# Fitting an antibody Fv to a bacterial glyoxalase-like domain

The surface this Fv covers on its target, a bacterial glyoxalase-like domain protein, is a patchwork of loops, strands and a little helix, with hydrophobic side chains lying among charged ones.

Target sequence: MNNKYRYHHLGIPTTIPVDGEKYLPDYKIYHCGYEDSEFGIEWMRYESDCKLPEIVKTIPHVAFEVDNIFDAIKGRKVIIEPNSPSDGVIVAFIEENGAPIELIQTKK

Starting Fv: VH: QVQLVQSGAEVKKPGSSVKVSCKASGYNFLSGAISWVRQAPGQGLEWIGGIFPDFDEPNYNAKFQGRVTITVDKSTTTAYMELSSLRSEDTAVYFCARRAISYMRNELDVWGQGTTVTVSS VL: DIQMTQSPSSLSASVGDRVTITCKASQSIDAFLAWYQQKPGKAPKFLIYAADSRASGVPDRFSGSGSGTDFTLTISSLQPEDFATYFCQQTFQLPKTFGQGTKLEIK

Computed backbone of the complex, before any changes:
């Protein structure tokens, strides 16, 4: 592993409600845990009408911070294009070896 | 009213450059990525590239890499696309279009009126 | 790059007809497909996202379906204003790619 991909969290899909989950109504997602988890484990529960890619809803994803998301996605199979879910953050999803990888860039 | 208004038609000679502008209004310019798409006469749509204004981060279709520069001016909420080393096959209508602002949606939900660029000797 | 192939290239139909246009991706794109309508001399107009979800203000006679590689746009009762060319676009990965278009002519 080199420093260009810095581990951020592991997201694990579940169908069972998790204590302390928070709801994102615009996306139909419940999530819980990575900020309070020593090892960055986040549980994700998706409602039936969630429009996310099936691979993201069914297979665990690993998230990495990167310095430049556009460089990081070059030559990759991009499944969610770069987008900004909050001020100062840009995210994307790629597929690697049949699993989703989240890439995260923050403004410095 | 969300609106993208483009600069007027251009007639160019082979080997020259063209710079097309796209003025955005009616929404937070920093929230919406802008793409550039062209359409040659009687042909389909071809994506040139795009930019995220908040990060000032352009990305390009590999076909145009090295000939295209996409920029923004945040103070005027205007995006620009400059295509250099023009050839006759670059004759097309050039559109700017906004990516949907919703998280995880990649479609182009608002389009400019188009700018005709004609490249001829 | 993901190739998008539409069929037919053109078709003629009468007002009131049910019309179906198909779009095929060269690899699975899940449900990440958008449809656009373009009238002559105009910019494309966004119709459908996520294969089946209508944009705000789009009449309910327009419907989309499909997932994986095979997608369909249906106009259930053709109106005179529906004369246009229709494009699909995969929204699954970069580079953005479009189908070649289907020209719908009203008799």
């Amino acid at each position: 592993m080199n420093n260009k991909y810095r581990y951020h969290h592991l997201g694990i899909p579940t169908t069972i409600p998790v204590d302390g989950e928070k709801y994102l109504p615009d996306y139909k997602i419940y999530h819980c845990g990575y900020e309070d988890s020593e090892f960055g484990i986040e549980w994700m529960r998706y409602e039936s009408d969630c429009k996310l890619p099936e691979i993201v809803k069914t297979i665990p994803h690993v998230a990495f911070e990167v310095d430049n998301i556009f460089d990081a996605i070059k030559g990759r199979k991009v499944i969610i294009e770069p987008n900004s879910p909050s001020d100062g953050v840009i995210v994307a999803f790629i597929e690697e070896n049949g699993a989703p990888i989240e890439l995260i860039q923050t403004k410095k | 009213q969300v609106q993208l208004v483009q600069s007027g038609a251009e007639v160019k000679k082979p080997g020259s450059s063209v710079k097309v502008s796209c003025k955005a209004s009616g929404y937070n310019f920093l929230s919406g990525a802008i793409s550039w798409v062209r359409q040659a006469p009687g042909q389909g749509l071809e994506w040139i590239g795009g930019i995220f204004p908040d990060f000032d981060e352009p990305n390009y279709n590999a076909k145009f890499q090295g000939r295209v520069t996409i920029t923004v001016d945040k103070s005027t909420t205007t995006a620009y696309m400059e295509l250099s080393s023009l050839r006759s096959e670059d004759t097309a209508v050039y559109f700017c279009a906004r990516r949907a602002i919703s998280y995880m949606r990649n479609e182009l939900d608002v389009w400019g009126q188009g700018t005709t660029v004609t490249v001829s000797s | 790059d993901i190739q998008m192939t539409q069929s037919p290239s053109s078709l003629s139909a009468s007002v009131g007809d049910r019309v179906t246009i198909t779009c095929k991706a060269s690899q699975s794109i899940d449900a990440f497909l958008a449809w656009y309508q373009q009238k002559p001399g105009k910019a494309p107009k966004f119709l459908i996202y996520a294969a089946d979800s209508r944009a705000s203000g789009v009449p309910d006679r327009f419907s989309g379906s499909g997932s994986g590689t095979d997608f369909t746009l249906t106009i259930s009762s053709l109106q005179p204003e529906d004369f246009a060319t229709y494009f699909c676009q995969q929204t699954f990965q970069l580079p953005k790619t479009f189908g070649q278009g289907t020209k719908l002519e009203i008799k």

Binder residues carry HC or LC for the heavy or light chain, and unprefixed residues belong to the target. Numbering is sequential along each chain and follows no antibody scheme. Every structure and binding outcome here is a prediction about the interface, with no experiment behind it.

At the start, CDR-H2 lies across F70, I90 and K107, CDR-H3 reaches L52, I80 and P85, and the light chain meets K51, P53 and E81. Each variant is made from the best design so far and compared with it.

## 1. HC D54Q and HC E57N

Both substitutions neutralize acids in CDR-H2. HC D54 makes a salt bridge and a backbone hydrogen bond with K107, while HC E57 hydrogen-bonds to N68 and rests on F70. All told, the variant is predicted to bind more weakly, and the starting design stays. The complex cannot be modelled reliably, and this pair alone cannot tell us which substitution is responsible.

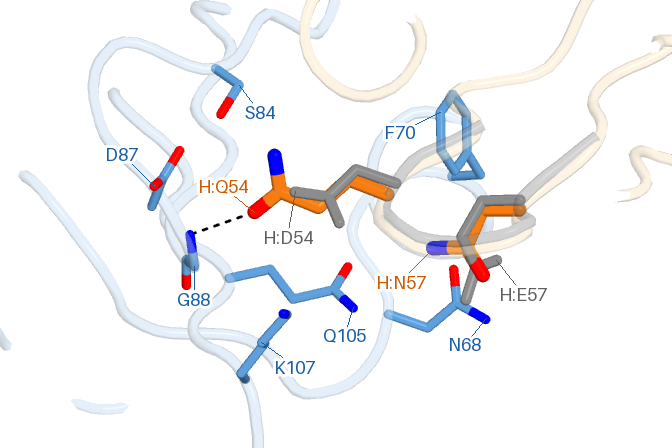
HC D54Q and HC E57N are shown near N68, F70 and K107, with old side chains gray, new ones orange and target residues blue. Dashes in these pictures mark polar contacts in a single prediction; the text counts only contacts that most of the models share.

## 2. HC D54R

Here the aspartate paired with K107 becomes arginine, reversing its charge. Predicted affinity is lower than for the starting design. There is no dependable geometry to inspect, but a cation facing a lysine would plausibly turn attraction into repulsion.

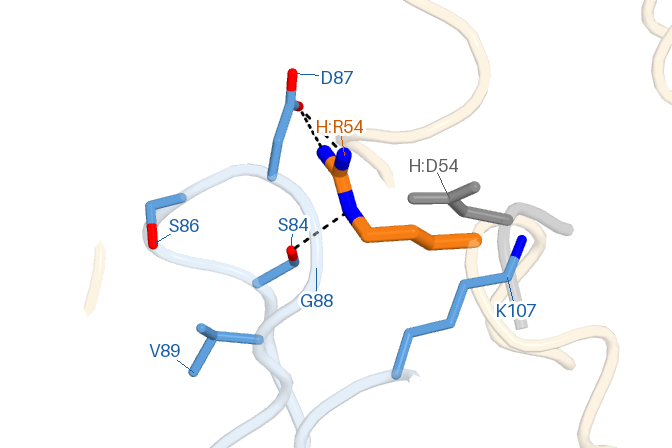
HC D54R is shown with D87, G88 and K107.

## 3. HC D54Q

Glutamine now replaces the partner of K107 with nothing else changed. Binding is expected to decrease, so the aspartate stays. The binder's placement is again uncertain, but with both a neutral and a positive replacement losing, I infer that this position needs the negative charge, the short side chain, or both.

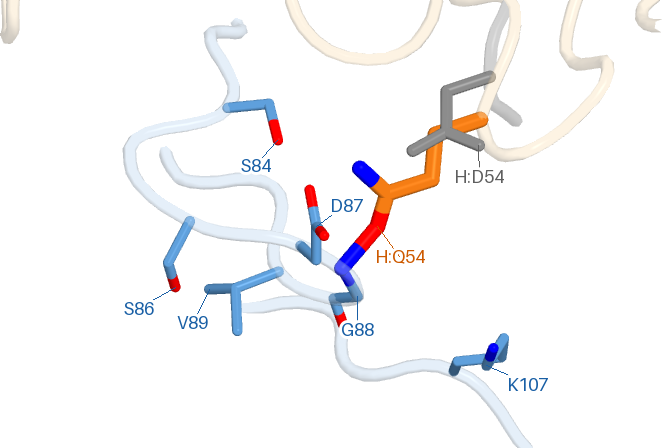
HC D54Q is shown with S86, D87, G88 and K107.

## 4. HC E57L, HC M104F and HC R105M

HC E57 touches N68 and F70. In CDR-H3, HC M104 lies against L52, I80 and F93, while HC R105 has no consistent partner. Predicted binding strength is higher with the three substitutions, and this becomes the best design so far.

HC L57 gives up the N68 hydrogen bond but stays on F70, HC F104 settles against K51 and L52, and HC D54 adds packing with K107. Leucine should suit an aromatic neighbor and phenylalanine a hydrophobic patch, though no single substitution can take the credit.

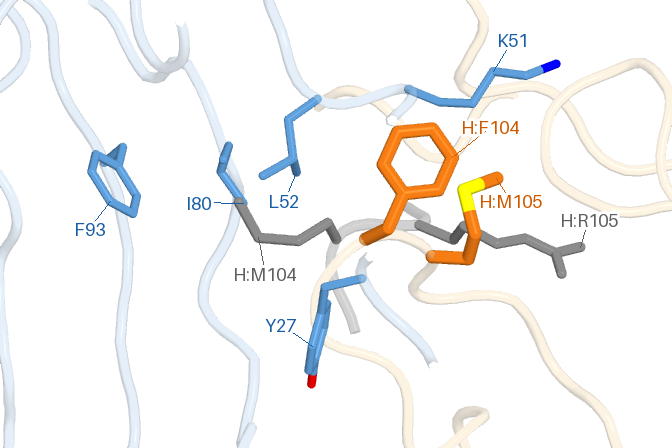
HC M104F and HC R105M are shown with Y27, K51, L52, I80 and F93.

## 5. HC L57H

The leucine lying on F70 is exchanged for histidine. Computed affinity falls, and leucine stays. The model gives no trustworthy arrangement, so I can only suggest that a more polar, rigid ring is a poorer match for F70.

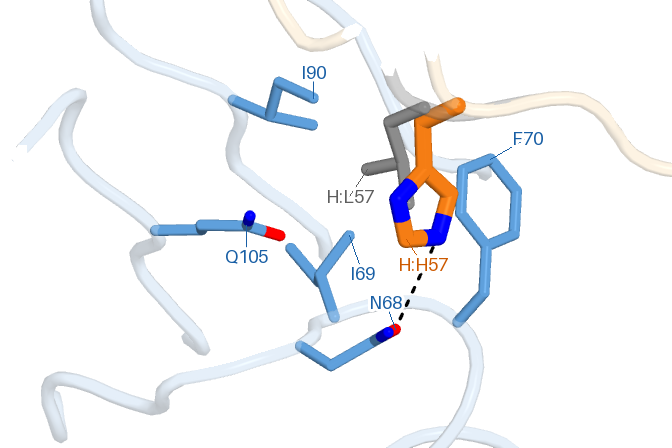
HC L57H is shown with N68, F70 and I90.

## 6. HC S102G

This substitution removes the side chain of a CDR-H3 serine that only grazes D26 and Y27. It is expected to leave affinity about the same, and it is not carried forward. The glycine brushes Y27 and N83, so one marginal contact seems to have been traded for another.

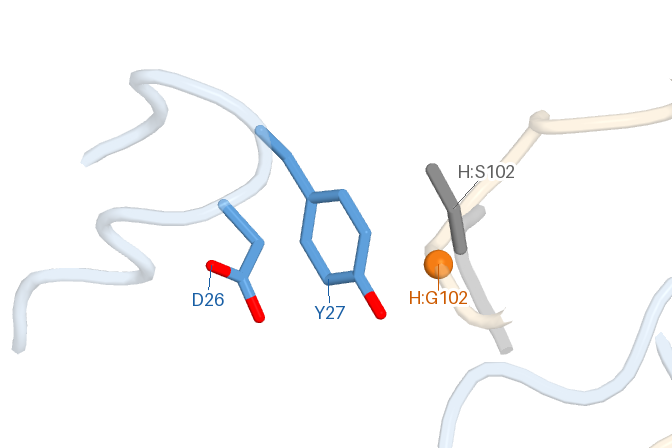
HC S102G is shown with D26 and Y27.

## 7. LC D30N

LC D30, in CDR-L1, hydrogen-bonds to the E54 backbone in the starting model but has no persistent contact in the best design so far. With asparagine there, the Fv is predicted to bind more strongly, and the substitution is kept. LC N30 only skims P53, too little to explain the gain. Removing a negative charge in the neighborhood of E54 may help.

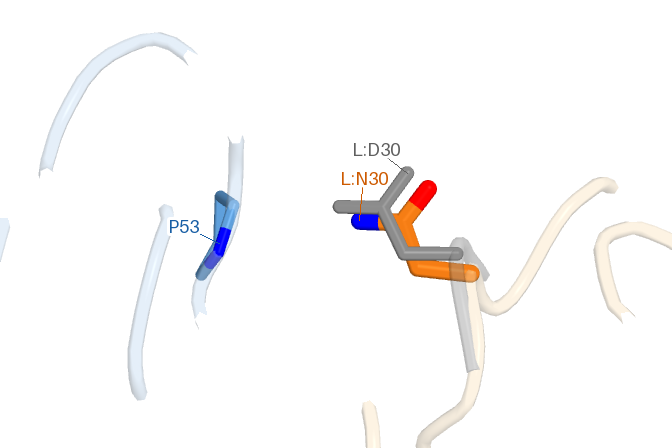
LC D30N is shown with P53.

## 8. HC L57V

The leucine against F70 is shortened to a β-branched valine. Modelled affinity is lower than for the best design so far, which keeps its leucine. Valine still reaches F70, but elsewhere HC F104 loses a contact it has by now made with Y27. Hydrophobicity alone appears insufficient, and leucine's reach may help seat the whole Fv.

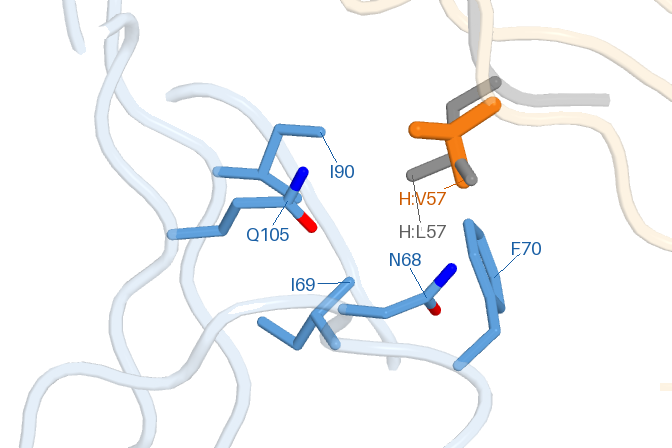
HC L57V is shown with N68, F70 and I90.

## 9. HC M105R

HC M105 makes no lasting contact with the target, and this substitution returns it to the starting arginine. Binding is expected to increase, and the variant becomes the best design so far.

The arginine now lies along D26 and Y27 and forms a salt bridge with D26. HC S31 also gains contact with S86 and a hydrogen bond to the D87 backbone, although HC D54 comes close to the like-charged D87. The salt bridge is the likely benefit. Since arginine lacks it in the starting design, it probably depends on the intervening substitutions.

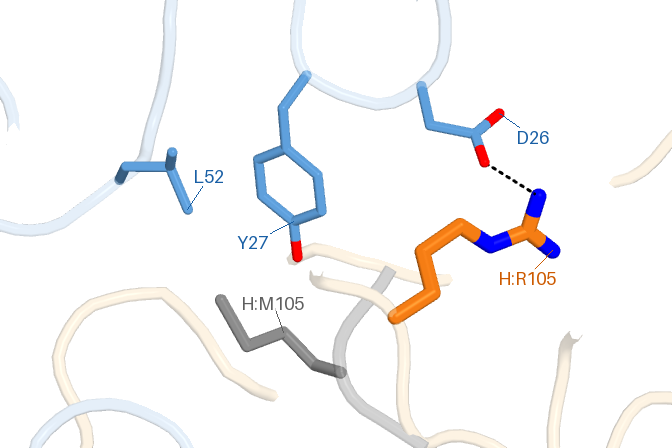
HC M105R is shown with D26, Y27 and L52.

## 10. HC Y103M

HC Y103, in CDR-H3, rests on P85 and V91 and makes a backbone hydrogen bond to N83. With methionine in its place, predicted binding strength is far lower, and tyrosine stays.

Methionine touches L24 and P85, but the V91 contact and N83 bond are gone. HC S31 also lets go of S86 and D87. A new contact between LC L94 and F70, and the separation of HC D54 from D87, do not compensate. I suspect the broad, rigid ring braces the Fv against this target loop as a flexible chain cannot.

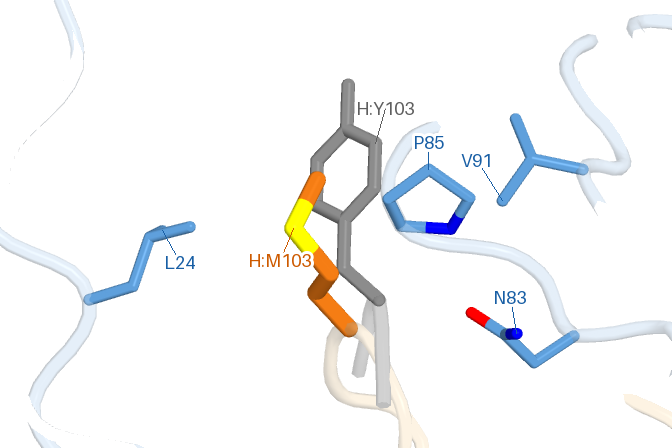
HC Y103M is shown with L24, N83, P85 and V91.

## 11. LC K96F

In CDR-L3, a lysine that forms a salt bridge with E81 gives way to phenylalanine. Computed affinity rises, and the substitution is carried forward. The ring lies against E81 in place of the ion pair. A salt bridge has to repay the cost of stripping water from its charges, and this one may be worth less than the packing that replaces it.

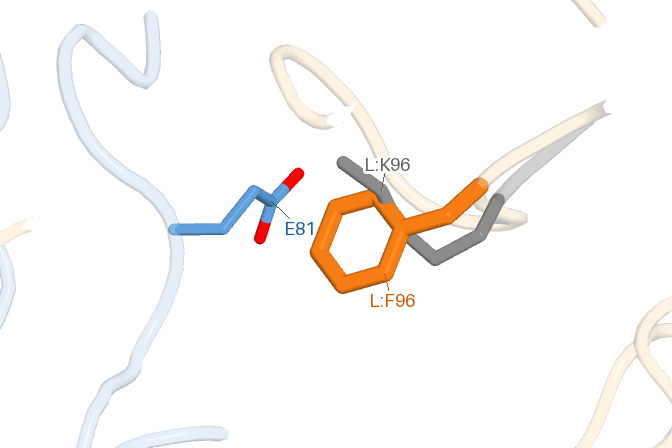
LC K96F is shown with E81.

## 12. HC R99N and LC L94A

HC R99, in CDR-H3, hydrogen-bonds to the P82 backbone. LC L94, in CDR-L3, leans on E81 and makes a backbone hydrogen bond to it. Shrinking both is expected to raise affinity, giving a new best design so far.

HC N99 has no regular target partner, and LC A94 keeps just the backbone bond. Meanwhile HC N106 takes over the bond to P82, and LC F32 reaches I80. Less bulk may let these neighbors settle against the target loop, but the effects of the two substitutions cannot be separated.

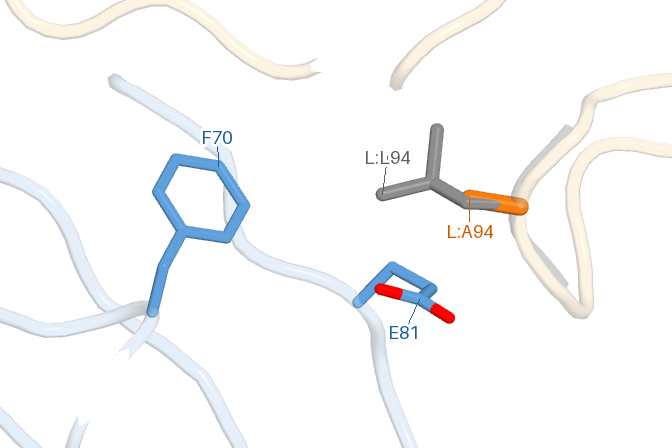
LC L94A is shown with F70 and E81.

## 13. HC I101E, HC F104W and LC N30Y

In CDR-H3, HC I101 touches P85, and HC F104 now sits among Y27, I29, L52, I80 and F93, with a backbone hydrogen bond to N83. LC N30 rests on P53. All told, the variant is predicted to bind more weakly, and none of it is kept.

Tryptophan preserves the phenylalanine's contacts and adds a backbone bond to Y27, and tyrosine stays on P53. Glutamate, however, only grazes S84 and P85, while HC S31 loses S86 and D87 and HC D54 loses a bond to the G88 backbone. A charge placed against proline is my first suspect, though it is not tested alone.

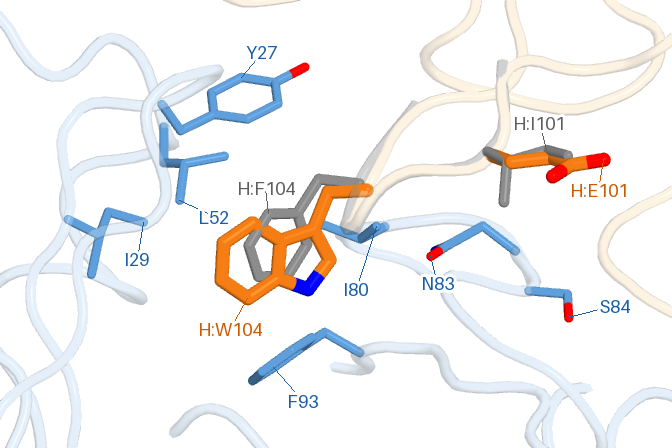
HC F104W and HC I101E are shown with Y27, L52, I80, S84 and F93.

## 14. HC Y103W and LC A50W

HC Y103 contacts L24, P85 and V91, and LC A50, in CDR-L2, touches Y27. With tryptophan at both positions, predicted affinity is similar, and the best design so far is unchanged.

HC W103 retains P85 and V91 and trades L24 for packing and a backbone bond with Y27, while LC W50 spans Y27 and K51. HC S102 moves a hydrogen bond from D26 to Y27, HC F104 loses I29, and HC R105 loses its packing against D26. The gains and losses appear to cancel.

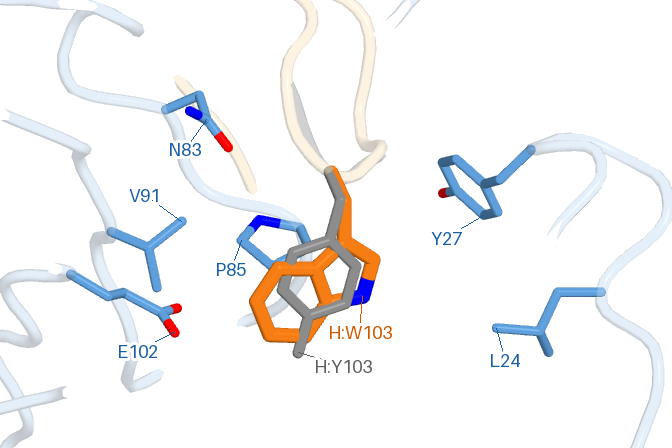
HC Y103W is shown with L24, Y27, P85 and V91.

## 15. HC G32Y

This substitution puts a large ring on a CDR-H1 glycine whose backbone hydrogen-bonds to S84. Binding is expected to decrease sharply, and glycine stays. The tyrosine finds no stable contact, and the S84 bond disappears. HC N28 loses its bond to D87, and HC S31 loses S86 and the D87 backbone, although it gains a different bond to D87 and HC Y103 picks up Y27. Glycine probably permits a close approach to this loop that tyrosine obstructs.

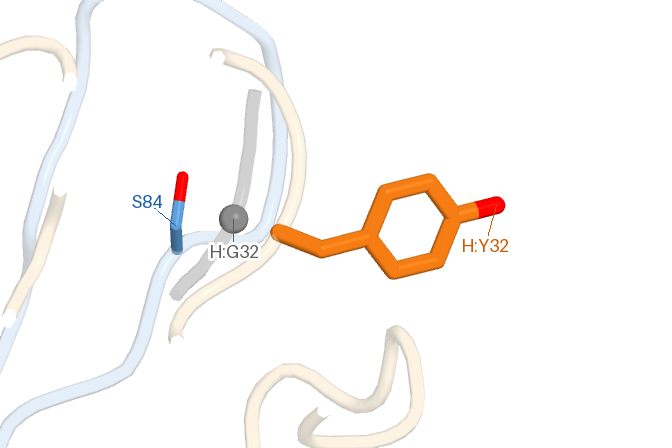
HC G32Y is shown with S84.

## The best design overall

Variant 12 is the best of the series, with predicted binding far better than the start and a confidently modelled interface. It carries HC E57L, HC R99N, HC M104F, LC D30N, LC L94A and LC K96F.

Final Fv: VH: QVQLVQSGAEVKKPGSSVKVSCKASGYNFLSGAISWVRQAPGQGLEWIGGIFPDFDLPNYNAKFQGRVTITVDKSTTTAYMELSSLRSEDTAVYFCARNAISYFRNELDVWGQGTTVTVSS VL: DIQMTQSPSSLSASVGDRVTITCKASQSINAFLAWYQQKPGKAPKFLIYAADSRASGVPDRFSGSGSGTDFTLTISSLQPEDFATYFCQQTFQAPFTFGQGTKLEIK

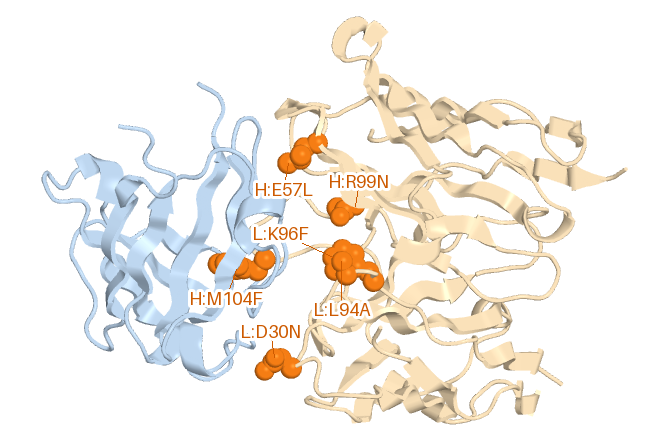
The whole final complex is shown with the target pale blue, the binder pale orange and side chains that differ from the start as orange spheres.

## What this target wants from a binder

The predictions favor a close fit along the target loop from E81 to G88. That means glycine at HC 32 beside S84 and an aromatic ring at HC 103 over P85 and V91, the two positions where substitutions bring the largest predicted losses. A nonpolar residue at HC 101 probably helps too. Around E81 and P82, they prefer phenylalanine to lysine at LC 96, and the smaller HC N99 and LC A94 taken as a pair.

The hydrophobic patches are best served by leucine at HC 57 against F70, with phenylalanine at HC 104 among L52, I80 and F93, though the latter is never varied alone. HC F52 and HC F55 cover the surface around I90 but are untested. The favored charges are aspartate at HC 54 facing K107 and arginine at HC 105 facing D26, while LC 30 does better as a neutral asparagine.

The models argue against bulk at HC 32, losing the ring at HC 103, removing or reversing the charge at HC 54, and shorter or more polar replacements for leucine at HC 57. They also suggest judging each salt bridge in its setting, since those to K107 and D26 appear worth keeping while the one to E81 is better replaced by packing.